# A nanobody against the helical face of an ArsR-family regulator

An isoleucine lay at the centre of the site on this target, a bacterial transcriptional regulator of the ArsR family. It belonged to a hydrophobic patch on a helix, with acidic and basic side chains around the rim. The binder was a nanobody (VHH).

Target sequence: MPKTKPIDVCQVRCFNTDLVAQVRDALPDDEAFEIAQTLFTALADKSRLKILHALKDAQELCVCDIAAVLGVQISAASHHLRKLRDLKLLKYRNDGKLVYYSLRDEFVSQVLSHVFTKHD

Starting nanobody: QVQLVESGGGLVQAGGSLRLSCAASGSISGALLMGWYRQAPGKQRELVATISGSGKEKYADSVKGRFTISRDNAKNTVYLQMNSLKPEDTAVYYCRHINLYGRSLVDYWGQGTQVTVSS

Modelled complex:
């Protein structure tokens, strides 16, 4: 009596070769995926997600306030802020001796709106 | 929208040098990736050198030690200094930027500039 393996494993070698070629040809290249990976890796951090959430809805906070929100030293907050800034997720401005951070445009706002609903 | 214009290609003897320039129509300070790719006749386009928004450089093995990528944010220009050129470096060289624009990654390419290295 023949036994089949679980249904989540293909029972034959493939396949719709025209569809596979079509899908492969539509993929972005490795550099585009490396950049996307770097962006999502930066978002995969609780402290950085807290920073981004704190800055949503056009909020602007200085480095000291961000450190206070996270409950960490200013140097630790600055480390996270530089990572996010280098990936162009944040922008900053100087106002006297203070450095203020805010979200750079729509990418982060879109991610946050999909993950955190306004009725959560 | 960003437009990219390459310059500095041409004919050079083996062992010579060229400097390619890629002028962008807008600021390059927001770019996540900037770089140079090349395509020789009958071959697929290949990475030559890239520089990230944070300044991290990456080079193809075939050009390491001979080519240097750099940028000038004030001039919105990315450079490729090519030294010790070999006939196998003959190709069309393309400039590329990857930016976050709005809510997506946008991939910009220049028109290409011919580099020909004679033996």
């Amino acid at each position: 009596m023949p036994k089949t393996k679980p249904i989540d494993v293909c029972q034959v070698r493939c396949f719709n070769t025209d569809l596979v070629a079509q899908v492969r040809d539509a993929l972005p290249d490795d550099e585009a995926f490396e950049i996307a990976q770097t962006l999502f890796t930066a978002l995969a951090d609780k402290s950085r997600l807290k920073i981004l959430h704190a800055l949503k809805d056009a909020q602007e906070l200085c480095v000291c306030d961000i450190a206070a929100v996270l409950g960490v030293q200013i140097s630790a907050a600055s480390h996270h802020l530089r990572k996010l800034r280098d990936l162009k997720l944040l922008k900053y401005r100087n106002d006297g001796k203070l450095v203020y951070y805010s979200l750079r445009d729509e990418f982060v706002s879109q991610v946050l709106s999909h993950v955190f609903t306004k009725h959560d | 929208q960003v437009q990219l214009v390459e310059s500095g290609g041409g004919l050079v003897q083996a062992g010579g040098s060229l400097r390619l320039s890629c002028a962008a129509s807008g600021s390059i300070s927001g770019a996540l990736l900037m770089g140079w790719y090349r395509q020789a006749p009958g071959k697929q386009r290949e990475l030559v050198a890239t520089i990230s928004g944070s300044g991290k450089e990456k080079y193809a093995d075939s050009v390491k030690g001979r080519f240097t990528i750099s940028r000038d944010n004030a001039k919105n220009t990315v450079y490729l200094q090519m030294n010790s050129l070999k006939p196998e470096d003959t190709a069309v060289y393309y400039c590329r930027h990857i930016n976050l624009y709005g809510r997506s990654l946008v991939d910009y390419w220049g028109q290409g500039t011919q580099v020909t290295v004679s033996s």

Every structure and binding outcome below came from prediction, and nothing was measured. Residues are numbered sequentially along each chain, not by an antibody scheme.

In the starting model, binder L32 and L33 in CDR1 and I98 and L105 in CDR3 surrounded that isoleucine, target I35. At the rim, binder R96 formed a salt bridge with target D29, and binder K58 with target E34. A script chose the substitutions, and each candidate was compared with the template, the best design up to that point.

## CDR3 and the hydrophobic patch

For variant R103L, predicted affinity was similar to the template's. The CDR3 arginine had rested against target Q110, whereas the leucine reached target L39 and V111. Binder L100 traded target F107 for L89, and binder G102 gained a backbone hydrogen bond to target D105. The new contacts seemed only to offset the old ones, and the template was kept.

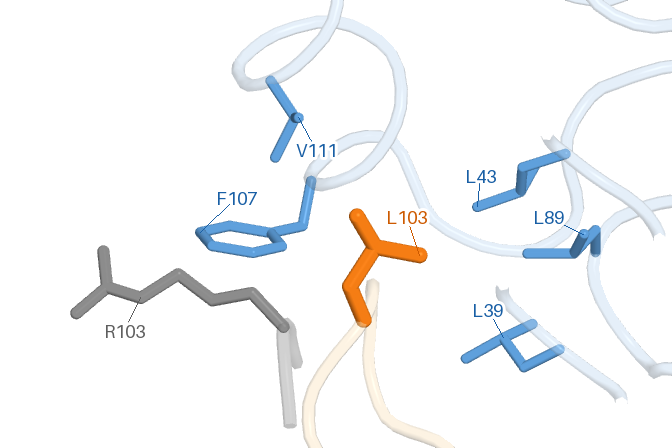
R103L overlaid near target L39, F107 and V111, with the old side chain gray, the new one orange and target residues blue. Each close-up shows one of several predicted models, with close polar atoms joined by dashes; a bond that most other predictions lack is treated as absent in the text.

One would expect the I98H/L100D variant to bind more weakly than the template. In CDR3, I98 had packed against target A32 and I35, and L100 against target L39 and F107. The candidate could not be placed reliably. Polar or charged groups probably suited these nonpolar surfaces poorly, although neither substitution was tested alone.

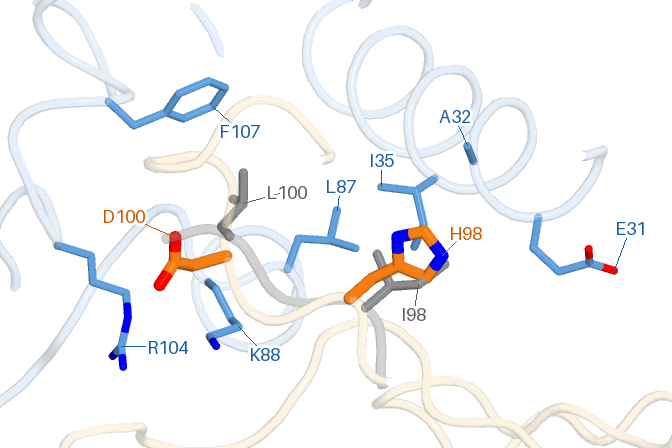
I98H/L100D near target A32, I35 and F107.

In this model, G30I/G53A/G102S/L105R appeared to leave the binder worse at binding, and its pose was uncertain. The glycines, one in each CDR, had only grazed the target, but L105 had lain on target I35, A36 and L39. A charged arginine on that patch was a plausible cause, though the glycine replacements could have contributed.

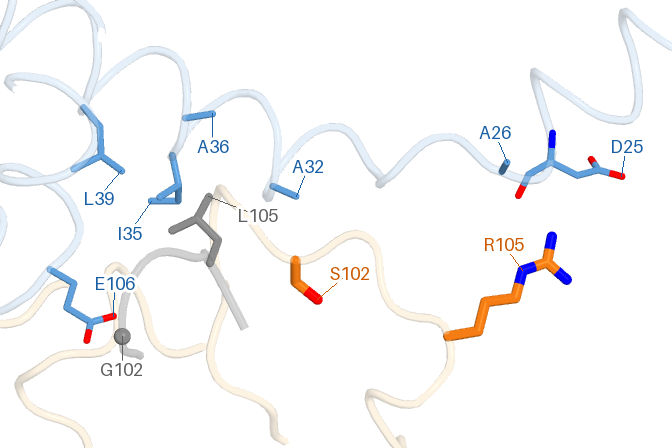
L105R and G102S overlaid near target I35, A36, L39 and E106.

## CDR1 and CDR3 around target I35

The L32F variant was predicted to bind worse. This CDR1 leucine had fitted among target I35, L39, L87 and K88, and with phenylalanine no dependable pose emerged. Since both side chains are hydrophobic, the result suggested that size and shape mattered here too.

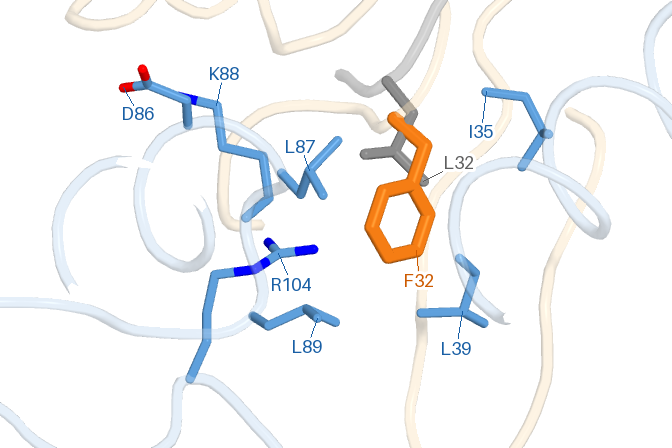
L32F among target I35, L39, L87 and K88.

Our model estimated that S29W/L32I/R96Y/R103M diminished binding. In the template, the backbone of binder S29 had hydrogen-bonded to target K88, L32 had covered the patch, R96 had paired with target D29, and R103 had touched target Q110. With all these positions altered and the resulting pose doubtful, no single cause could be assigned.

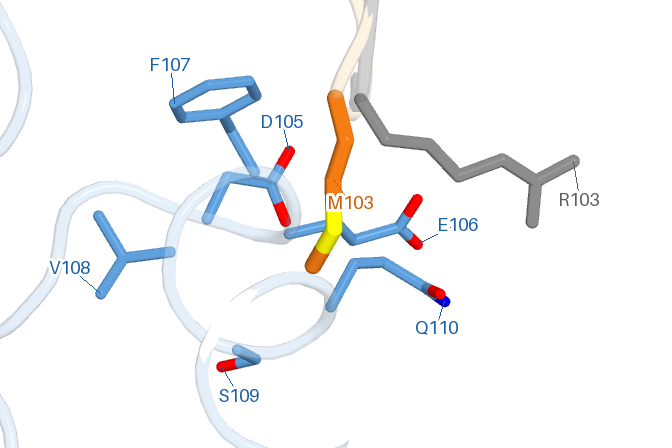
R103M overlaid near target E106, F107 and Q110.

For A31R/L33F, both in CDR1, the computed consequence was that binding worsened. Binder A31 had only brushed target K88, while L33 had packed against target E31 and I35. The arginine may have been repelled by the lysine, or the ring may have crowded the helix, but the structure was too uncertain to tell.

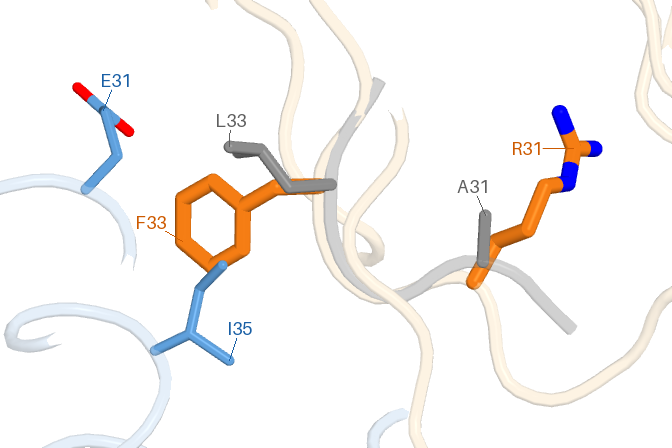
A31R/L33F with target E31 and I35.

For variant I98L/L105F, predicted affinity was lower than the template's. These CDR3 residues had together covered target A32, I35, A36 and L39. Both replacements were hydrophobic, yet no convincing arrangement was found. A surface built partly from alanines may have left little room for altered branching or a larger ring.

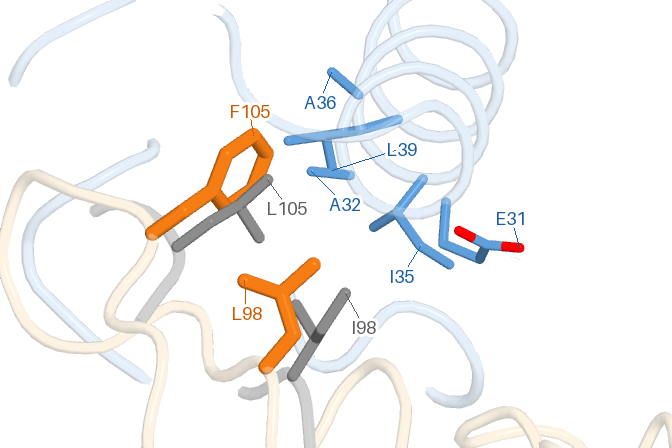
I98L/L105F against target A32, I35, A36 and L39.

## The charged rim and the loops beside it

One would expect the R96W variant to bind less tightly than the template. The arginine at the base of CDR3 had formed a salt bridge with target D29, which tryptophan cannot do, and the candidate lacked a reliable pose. The lost charge, the added bulk or both probably accounted for this.

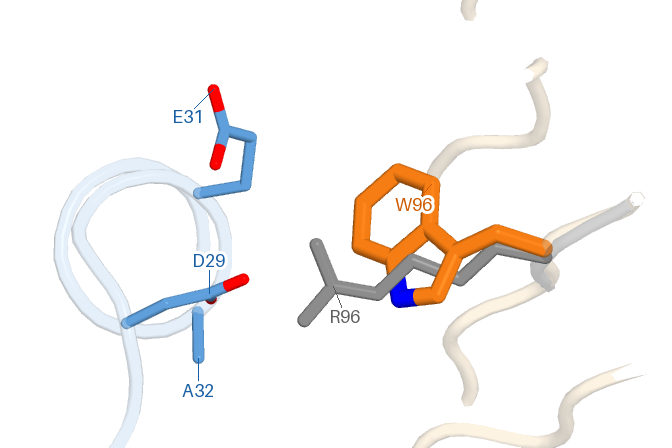
R96W overlaid beside target D29, E31 and A32.

In this model, I28T/G53Y appeared to make the binder better at binding. Position 28 in CDR1 had no lasting contact before or after. In CDR2, G53 had scarcely reached target D86 and K88, whereas the tyrosine packed against both. Binder S29 changed its mode of hydrogen bonding to target K88, binder G30 gained a backbone bond to the same lysine, and binder I98 reached target E31. The ring offered a plausible explanation, but it was not isolated from I28T. This candidate became the template.

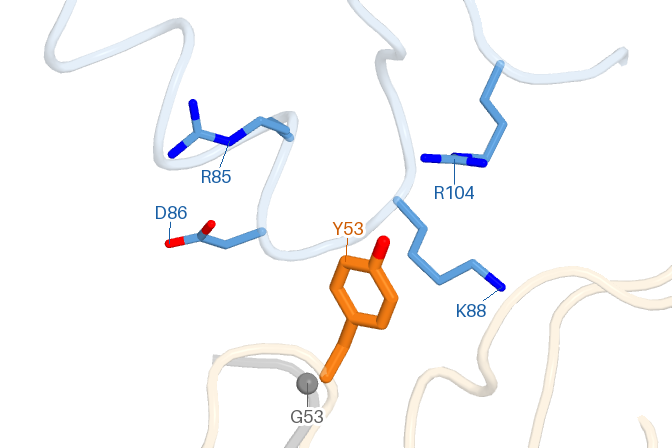
G53Y beside target D86 and K88.

The G102S variant was predicted to bind about as well as this new template. The CDR3 glycine had lightly touched target F107, and with serine the two backbones formed a hydrogen bond. The extra bond brought no evident benefit, and the substitution was not retained.

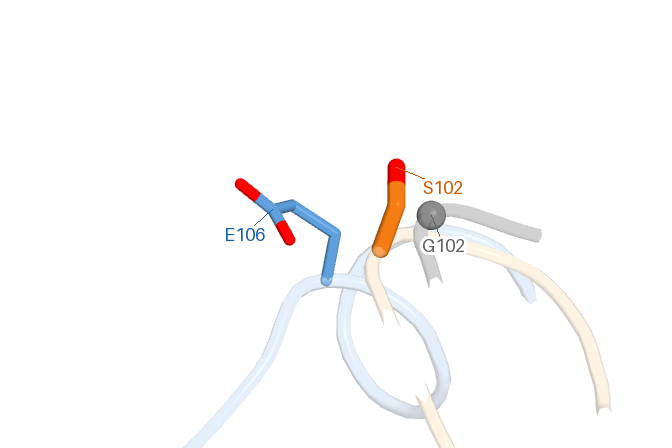
G102S near target E106.

Our model estimated that S29D boosted binding. The CDR1 serine had hydrogen-bonded to target K88, and the aspartate formed salt bridges with target K88 and R104. Binder I98 lost its contact with target E31, but a negative charge beside this basic pair apparently outweighed that. S29D was carried forward.

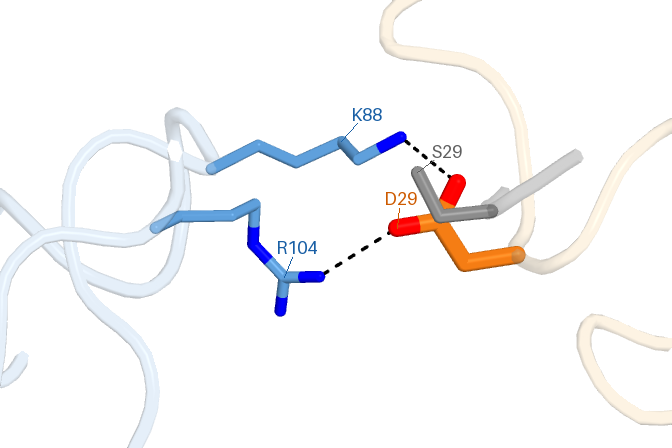
S29D with target K88 and R104.

For A31E/L32K/G102A/L105D, the computed consequence was a large loss of binding, with no trustworthy pose. Binder A31 and G102 had been marginal contacts. Binder L32, however, had packed on target I35, L87 and K88, and L105 on target I35, A36 and L39. Placing charges at both leucine positions probably disrupted the hydrophobic centre.

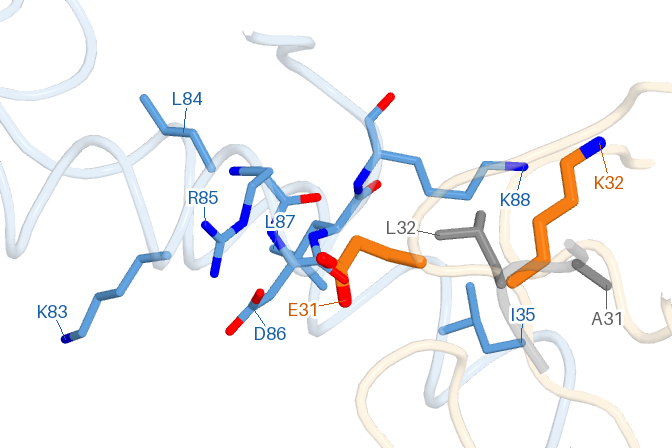
A31E and L32K overlaid near target I35, L87 and K88.

## The tip of CDR3

For variant G102S, now on the template carrying S29D, predicted affinity was again similar. Glancing contacts with target D105, E106 and F107 gave way to backbone hydrogen bonds with E106 and F107. Binder Y53 moved from target K88 toward T38 and L87, and binder I98 regained target E31. Meanwhile, binder G30 lost its bond to target K88 and binder S54 left target D86. These changes seemed to balance, so the template stood.

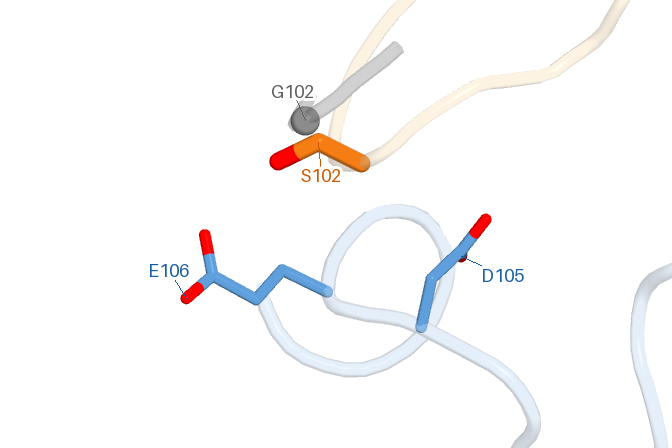
G102S near target D105 and E106.

One would expect the Y101G variant to bind more tightly than the template. Neither side of this CDR3 exchange made steady contact with the target. Elsewhere, binder R96 gained a salt bridge with target E31, Y53 again shifted toward target T38 and L87, and the contacts of binder G30 and S54 were again lost. Glycine may have let the loop settle more easily, although the contacts did not establish this. The candidate became the template.

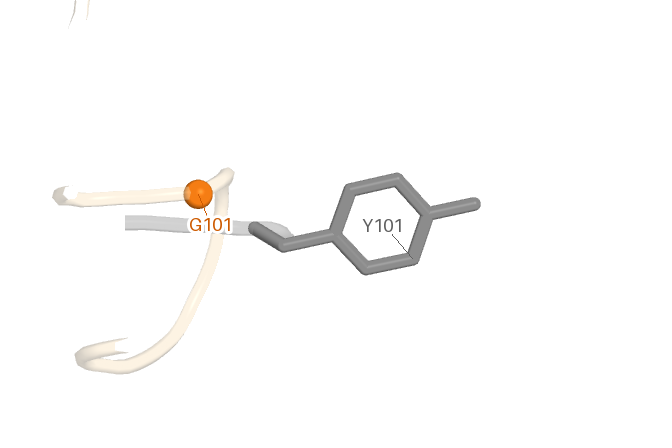
Y101G, with no target residue close enough to be drawn.

## The hydrophobic centre and its periphery

In this model, L32F/R103F appeared to leave the binder worse at binding. Binder R103, which by now formed a salt bridge with target E106, became a ring lodged among target L39, L43, L89, F107, V108 and V111. Binder F32 kept target I35 and L87 but lost L39 and K88, and binder Y53 lost target T38 and L87. The new hydrophobic contacts, including gains by binder L100 and L105, apparently failed to compensate. L32F had also been unfavourable alone, so R103F could not be judged separately.

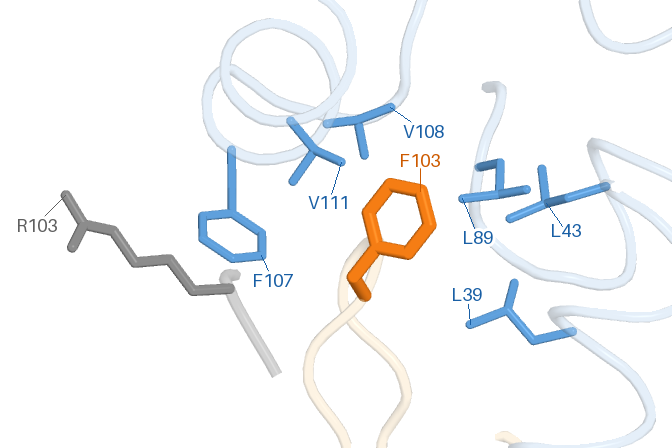
R103F overlaid among target L39, L43, L89, F107, V108 and V111.

The L32E/L105V variant was predicted to bind far worse and could not be positioned with confidence. Both leucines had covered target I35 and L39. Glutamate would bring a charge to that nonpolar surface, while the shorter valine might leave part of it uncovered.

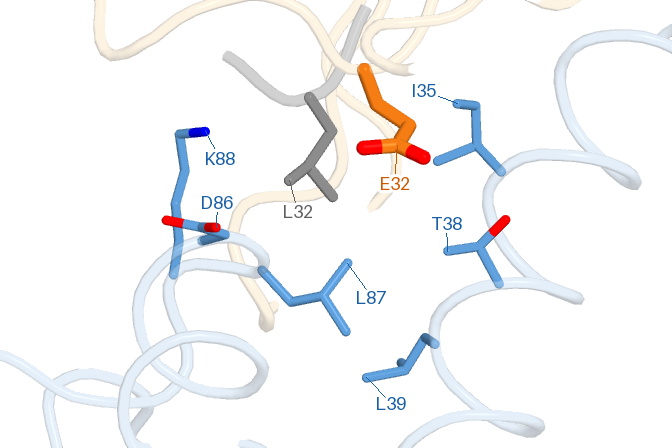
L32E near target I35, L39 and L87.

Our model estimated that L32I/G102L/R103F/L105N greatly diminished binding. The template's leucines had packed on target I35 and L39, the G102 backbone had bonded to target E106 and F107, and R103 had paired with target E106. No reliable pose remained. Disturbing the centre and the CDR3 tip together probably explained the size of the loss.

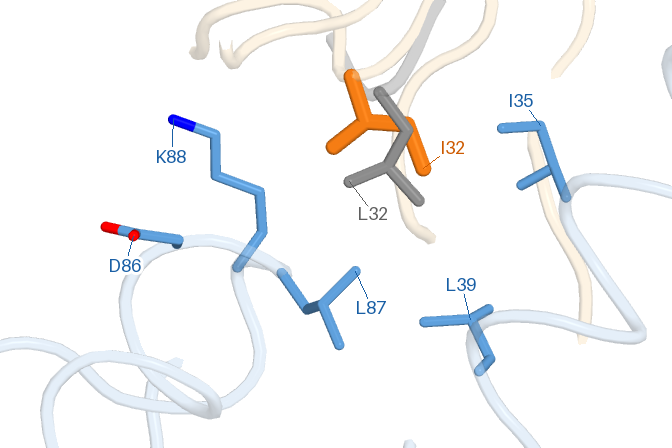
L32I overlaid near target I35, L39 and L87.

For D29Y/L32A/R96K/S104P, the computed consequence was much weaker binding, with an unresolved pose. Tyrosine removed the charge that had paired binder D29 with target R104, and alanine removed most of the L32 side chain from the patch. Lysine kept the charge of R96 but perhaps not its reach to both target D29 and E31. Proline could have constrained CDR3 where S104 had skimmed target F107. Their separate effects were unknown.

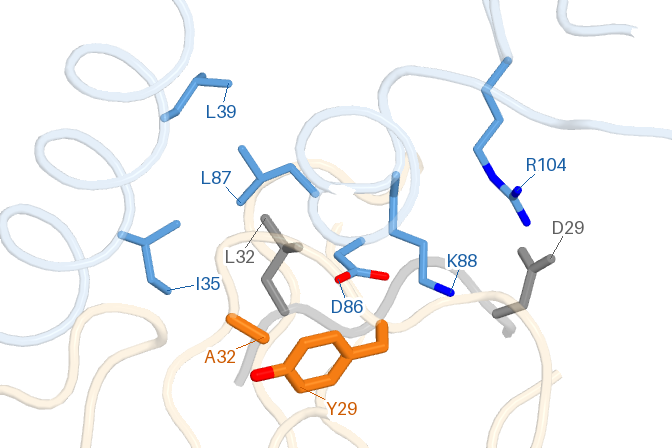
D29Y and L32A near target I35, L87, K88 and R104.

For variant S54D/E57I/N99M/G102S, predicted affinity was higher than the template's. Positions 54 and 57 in CDR2 and 99 in CDR3 made no persistent contact before or after. Binder S102 kept the backbone bond to target F107 but not that to E106, and binder framework residues Y37 and L47 gained packing against target E31. G102S alone had been neutral on earlier templates, and the contacts did not reveal which substitution helped. All four were retained.

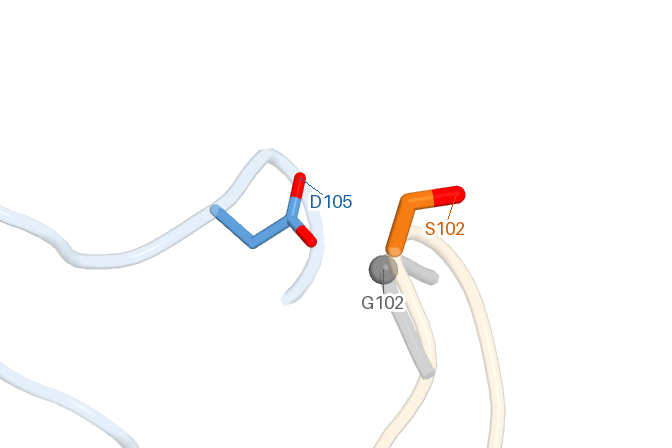
G102S near target D105.

## The assembled interface

That candidate was the best design overall, carrying I28T/S29D/G53Y/S54D/E57I/N99M/Y101G/G102S. It was predicted to bind far better than the starting nanobody, although its modelled interface was only moderately confident.

Final nanobody: QVQLVESGGGLVQAGGSLRLSCAASGSTDGALLMGWYRQAPGKQRELVATISYDGKIKYADSVKGRFTISRDNAKNTVYLQMNSLKPEDTAVYYCRHIMLGSRSLVDYWGQGTQVTVSS

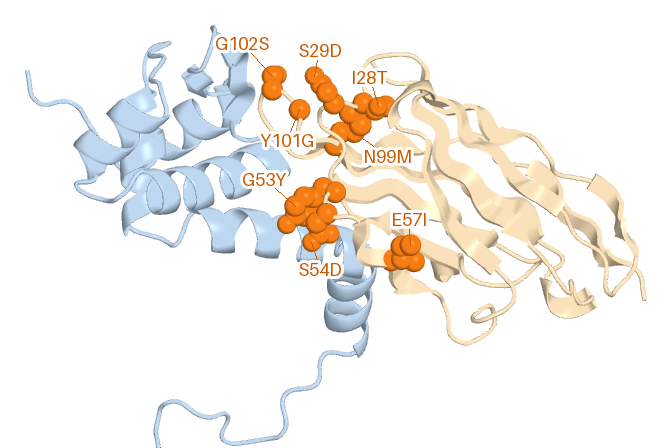
The final complex, with the target pale blue, the binder pale orange and side chains that differ from the start shown as orange spheres.

The predictions favoured an aliphatic centre, with binder L32, L33, I98 and L105 around target I35, and binder L100 against target L89 and F107. Every candidate that altered one of these residues fared worse. The evidence was most direct for L32, since the others were changed only in combination.

At the rim, the predictions favoured complementary charges: arginine at binder position 96 for target D29 and E31, and aspartate at binder position 29 near target K88 and R104. The salt bridge to R104 was the more persistent of that aspartate's pair, though neither appeared in the final model. Binder K58 paired with target E34 but was never varied. Tyrosine at binder position 53, beside target T38, D86 and L87, and glycine at 101 were also favoured, the former as part of a double substitution. Position 102 accepted glycine or serine, and 103 accepted arginine or leucine.

The changes to avoid, according to these predictions, were charges or aromatic rings in the aliphatic centre, the loss of binder R96, and any trade of the fit around target I35 for new hydrophobic contacts farther out.